# Antibody replacements at a strand of a UspA domain

A cysteine on a β-strand, next to a phenylalanine and near several helical lysines, marked the site where an antibody Fv was modelled against a UspA domain-containing protein from Methanobacteriales. Nothing was measured in the lab: the structures were predicted, and each effect was judged from the computed interface.

Target sequence: MYEKILLPTDGSEASENAAKHAIVIASKYNSMIFVLTVLEPQPTSGITMDILKREGQTYLDNISKIFKNIEKEEGFETDIKRCFLMKEGTAADEILKTAKKEEIGLIVIGGSGKHALERFILGSVAEKIVREAKCPVLTVH

Starting antibody: VH: QVQLVQSGAEVKKPGASVKVSCKASGYTSDNVYMHWVRQAPGQGLEWMGYIYMEYGVTKYNEKFKGKATMTSDTSASTAYMELSSLRSDDTAVYYCARLDLLEVLNIYYWGQGTTVTVSS VL: DIVMTQSPSTLSASVGDRVTITCKASQSIDDELAWYQQKPGKAPKLLISDASKLLSGVPSRFSGSGSGTEFTLTISSLQPDDFATYFCQQDSIYPLTFGQGTKLEIK

Backbone model:
């Protein structure tokens, strides 16, 4: 059952492509979508939490635009129900925790992260999710 | 600063209903989860559920399905919780509380509480 | 539902004492635990999230530890302002559940 879909985003093209697939799936199964971005503070980077929060909000806003564009283009009878979520921690861990807590039936995730130089190699986050998730995982490249 | 201001105390007879409001002030964002938590006299806290304000997505504690109905009015930055078929054991303080995405924290902001008393 | 069991139910201590409150979950919740302080007639106040993350503005004498099923809240040097009831809350599995509370009485 695909009643609840988890859609992680890191601002990458792969994650935004994943959003398009998640939205189409949700339109067919009347699913709700949890959109998650994870803020990964790195003490040695000099990046403040305020900067990470603004970047995360931008990633969520970009996904929101994708929802609205597809809903307008496809003319769905009802808008796709969605919740936006921002967490702090390690991406794979927070994705897995969210999937458990929200009882997610499908994870739709980009196969690569912001470093899209390795288009034929599954990213480390997606690999861990595929290996450890307790529900189906759809990877999108 | 975000502040949650709840509607005033209510006294109701058994069988009636009550609608508690929770209005956010300070700044408004529709990207928020509003939780409802109750505390009966001399007892601990019970989570009742949440509503994601912008899209009306709800999650109820099974204990309160059929008793509580959560709704939102995003234009007024206000969440509502209606309790139906009130009984004396519905007497409690009802809190709204929210997680703000910009804070990236658990439930951080709490309303002052609304006392609902059900007596004959 | 995950049952959260606090101990002790009531704790009496003097100013300056080190106090420890324990919270036990009926199944693993990893680090998904929060601690709240509640004074009479007031809403709860979040002190600690994710078992050990102290919120901004909370005095550093408060600390939390634990993972899995056993967690502790410690006040290193009790102050008069710390008279309150303390609740743990798991945030791992719905429904969210709270411990029954620990009333901290200051002698």

Numbering ran sequentially along each chain rather than by an antibody scheme. Each trial made one replacement in the parent sequence, meaning the best design up to then.

## Heavy-chain Y55R

Heavy-chain Y55, in CDR-H2, lay against target R82 and hydrogen-bonded to it. With arginine, the modelled interface deteriorated, and the replacement was dropped. The new side chain formed a salt bridge with target D79 but sat close to R82, so repulsion and the loss of the ring probably outweighed that gain.

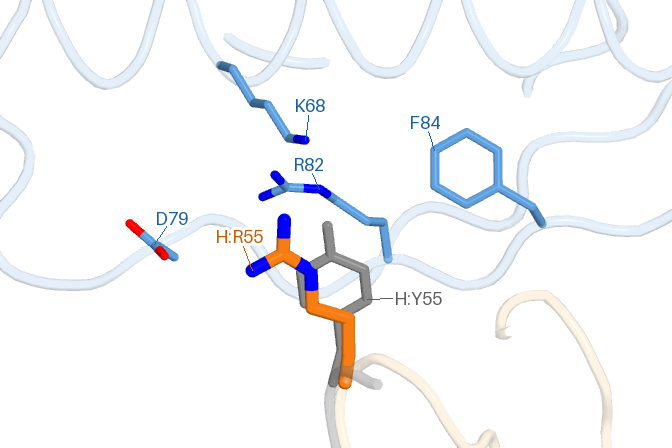
Heavy-chain Y55R, with the old side chain in gray, the new one in orange, and target K68, D79, R82 and F84 in blue. Only one of the repeated predictions is pictured each time, with dashes for its possible hydrogen bonds; some don't hold up in repeat predictions, and the text doesn't count them.

## Heavy-chain E103Q

In CDR-H3, heavy-chain E103 only grazed target K53. Glutamine was predicted to be tolerated, without benefit, and the parent sequence stood. The amide brushed target M86 instead. Heavy-chain L105 gained contact with target K87 while heavy-chain V104 lost target M86 and E88, shifts that may have offset each other.

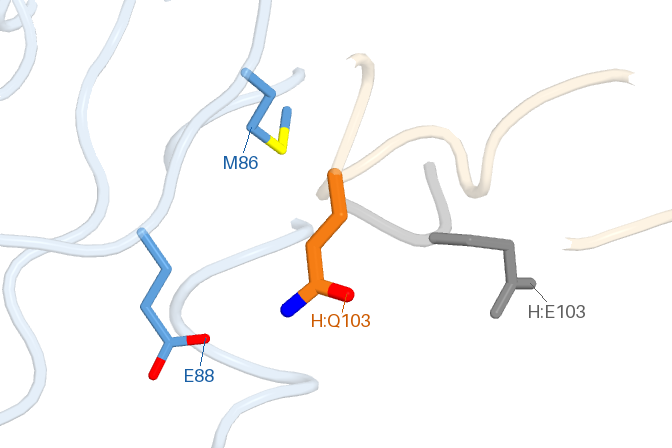
Heavy-chain E103Q near target M86 and E88, with the old binder laid onto the new pose.

## Light-chain E32Y

Light-chain E32, in CDR-L1, formed a salt bridge with target K97, though it also lay near the like-charged target E94. Tyrosine was predicted to be severely damaging and was discarded. Its ring rested on K97, which suggested that packing could not substitute for a negative charge here.

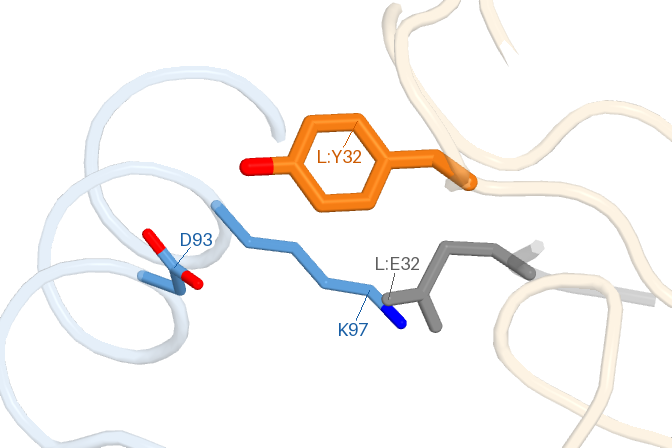
Light-chain E32Y with target D93 and K97.

## Light-chain I93E

Light-chain I93, in CDR-L3, leaned on target K100. Glutamate left the modelled interface about as good as before and was not kept. It gave up K100 and scarcely reached target K101, so the isoleucine's contact appeared dispensable.

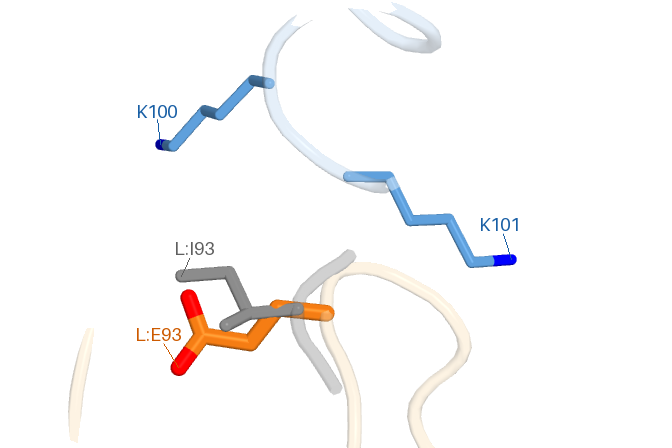
Light-chain I93E with target K100 and K101.

## Light-chain E32H

Histidine took the place of the light-chain glutamate paired with target K97. The modelled interface deteriorated sharply, and the parent sequence was retained. The antibody could not be placed reliably, leaving no new contacts to interpret. Like tyrosine, histidine removed the negative charge, the likeliest shared cause.

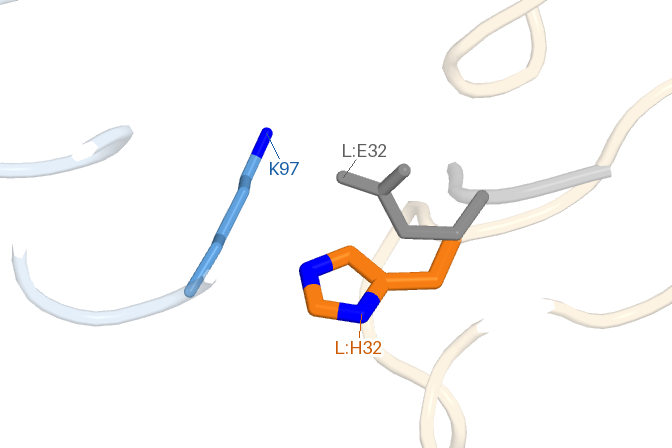
Light-chain E32H with target K97.

## Light-chain D31W

Light-chain D31, also in CDR-L1, made its own salt bridge to target K97. Tryptophan was expected to hurt and was set aside. It found no stable partner, while heavy-chain V104 lost target E88 and light-chain I93 lost target K100. The bulky indole may have disturbed how the antibody sat.

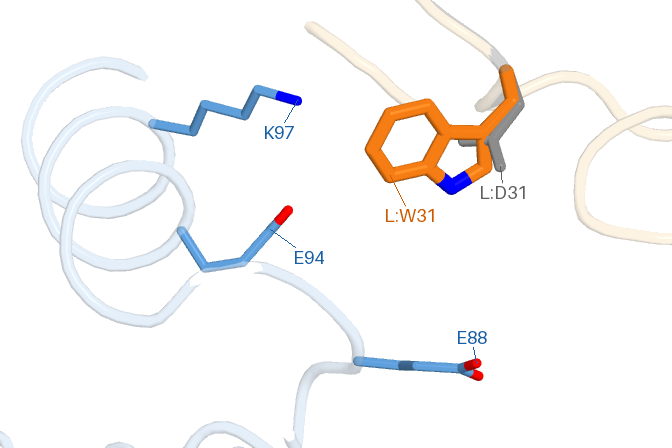
Light-chain D31W near target E88, E94 and K97, with the old binder laid onto the new pose.

## Light-chain D31Y

The same aspartate, bridged to target K97, was next exchanged for tyrosine. This replacement was predicted to be tolerated, though it was not adopted. Tyrosine made no lasting contact either, and light-chain I93 again left target K100. The salt bridge thus seemed expendable, pointing to size or shape as tryptophan's problem.

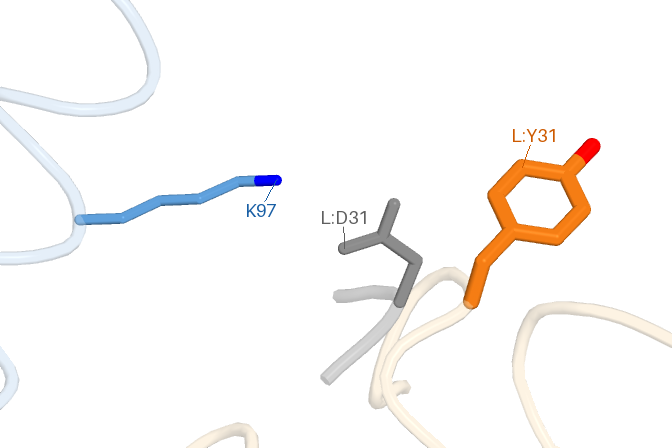
Light-chain D31Y with target K97.

## Heavy-chain E103D

This trial shortened heavy-chain E103, which had skimmed target K53, while preserving its charge. Aspartate was expected neither to help nor to hurt, so glutamate stayed. The shorter acid had no consistent target contact. Together with the glutamine result, this suggested an undemanding position.

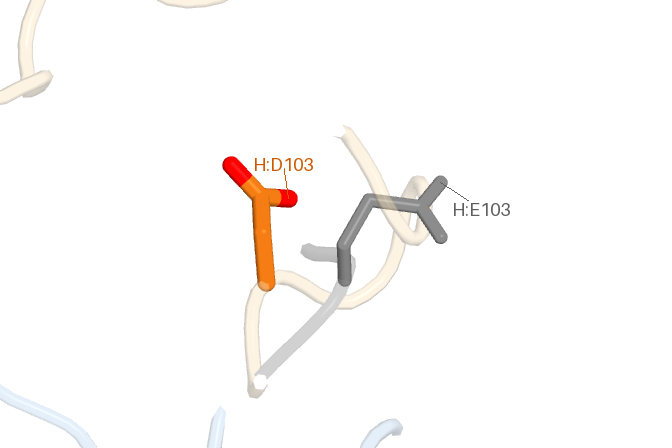
Heavy-chain E103D, with the old binder laid onto the new pose and no target residue close enough to draw.

## Light-chain L96V

Light-chain L96, in CDR-L3, made marginal contact with target K101. The modelled interface held level with valine, and the parent sequence was unchanged. Valine did not reliably reach the target, and heavy-chain V104 lost target E88. Neither contact seemed to matter much.

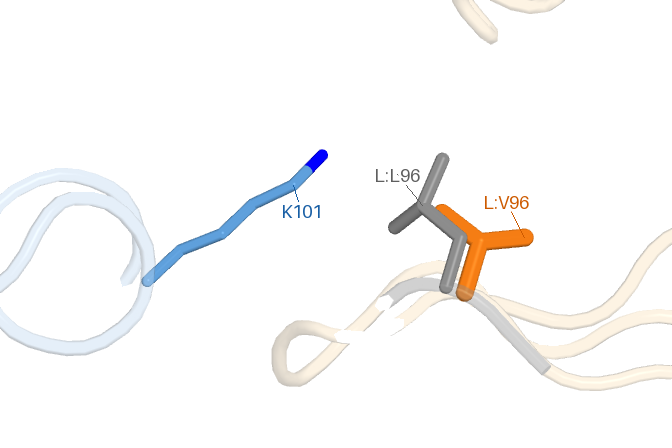
Light-chain L96V with target K101.

## Heavy-chain L101D

Heavy-chain L101, in CDR-H3, packed against target F84 and L85. Aspartate was predicted to be advantageous, and this design became the parent sequence. The new residue had no steady partner, and light-chain I93 lost target K100, so the contacts did not explain the gain. Longer-range attraction to the site's lysines was one possibility.

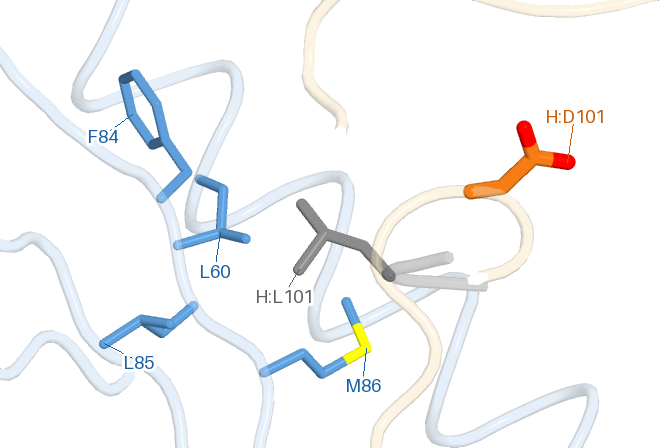
Heavy-chain L101D with target L60, F84, L85 and M86.

## Heavy-chain V57L

Heavy-chain V57, in CDR-H2, nestled among target M32, K81 and C83. Leucine was predicted to be damaging and was rejected. It touched only M32, while heavy-chain Y33 lost its packing on target C83 and its hydrogen bond to the target F84 backbone. Heavy-chain Y52 also left F84. The longer side chain plausibly pushed these neighbours off the strand.

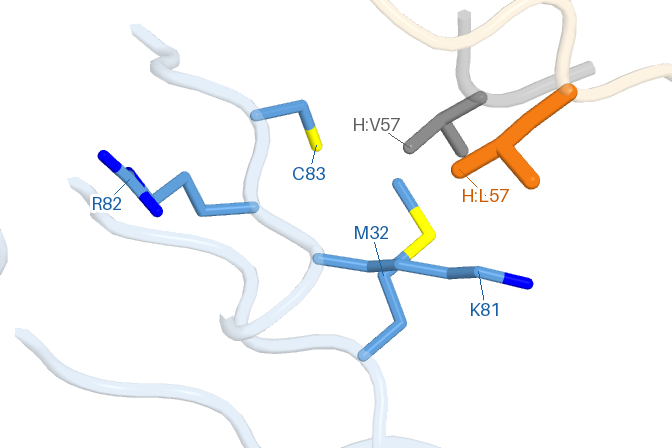
Heavy-chain V57L with target M32, K81, R82 and C83.

## Light-chain S92D

Light-chain S92, in CDR-L3, lay just within reach of target K101. The modelled interface deteriorated with aspartate, so serine remained. The acid still only brushed K101, and light-chain E32 regained a salt bridge to target K97 that the parent sequence had lacked. These contacts offered no clear cause for the decline.

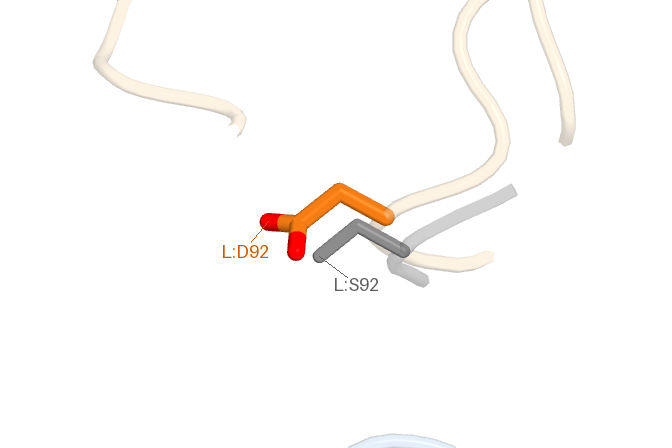
Light-chain S92D, with no target residue close enough to draw.

## Heavy-chain L99N

Heavy-chain L99, in CDR-H3, had no persistent contact with the target. Asparagine was predicted to be neutral and was not carried forward. It too stayed clear of the target, probably explaining the indifference, although heavy-chain N31 gained a hydrogen bond to target Q57.

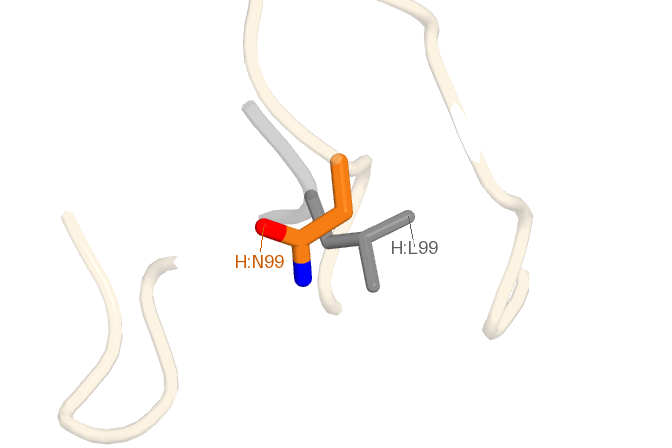
Heavy-chain L99N, with no target residue near enough to show.

## Heavy-chain Y52F

Heavy-chain Y52, in CDR-H2, rested on target C83 and F84, and phenylalanine removed only its hydroxyl. The modelled interface improved, and the replacement was kept. The ring now lay against target M32 and C83, whose sulfur-containing side chains likely suited a less polar partner.

Nearby contacts also shifted and may have contributed. Heavy-chain N31 took over the hydrogen bond to the target F84 backbone from heavy-chain Y33, which also lost target L85. Heavy-chain Y55 gained packing on target K81 and a hydrogen bond to the target R82 backbone, while heavy-chain V57 left target M32.

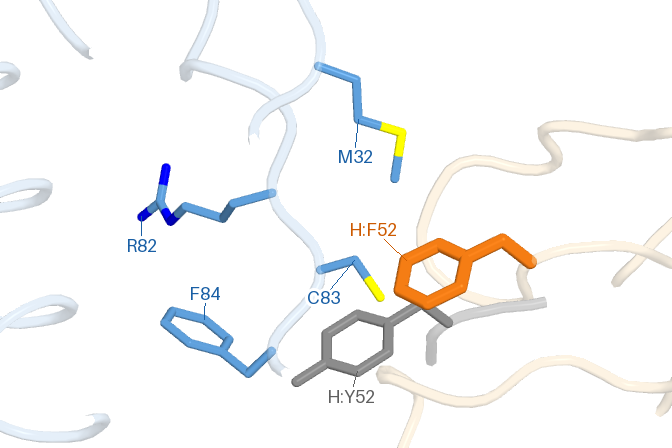
Heavy-chain Y52F with target M32, R82, C83 and F84.

## Heavy-chain Y52F+L101D

The best design overall carried heavy-chain Y52F+L101D with the original light chain. Its interface was confidently modelled and greatly improved over the start.

Final antibody: VH: QVQLVQSGAEVKKPGASVKVSCKASGYTSDNVYMHWVRQAPGQGLEWMGYIFMEYGVTKYNEKFKGKATMTSDTSASTAYMELSSLRSDDTAVYYCARLDDLEVLNIYYWGQGTTVTVSS VL: DIVMTQSPSTLSASVGDRVTITCKASQSIDDELAWYQQKPGKAPKLLISDASKLLSGVPSRFSGSGSGTEFTLTISSLQPDDFATYFCQQDSIYPLTFGQGTKLEIK

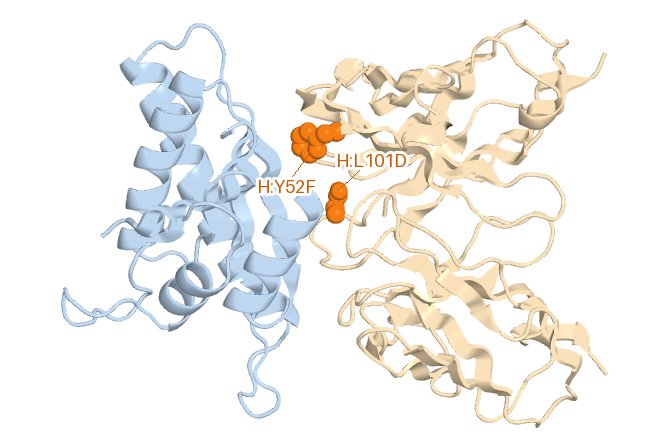
The whole final complex, with the target in pale blue, the binder in pale orange, and the heavy-chain Y52F+L101D side chains as orange spheres.

## What the predictions favored

Along the target strand from K81 to E88, the predictions favored aromatic packing and backbone hydrogen bonds. Heavy-chain F52 and Y33 covered target C83, heavy-chain Y55 and N31 bonded to the backbone, and heavy-chain V104 lay on target M86, K87 and E88. Aspartate was preferred to leucine at heavy-chain 101, for uncertain reasons.

At the target helix, the favored design set acids beside lysines: light-chain E32 and D31 at target K97, and light-chain D91 at target K101. Light-chain E32 was the most sensitive position tested, although it finally packed on K97 without a salt bridge. Light-chain Y94 hydrogen-bonded to target E102, and heavy-chain K59 and E103 formed salt bridges with target E103 and K53, respectively.

The predictions argued against removing the acid at light-chain 32, placing arginine at heavy-chain 55 beside target R82, enlarging heavy-chain V57 to leucine, or introducing tryptophan at light-chain 31. Nor did they favor an acid beside every lysine: one was merely tolerated at light-chain 93, and one was expected to hurt at light-chain 92.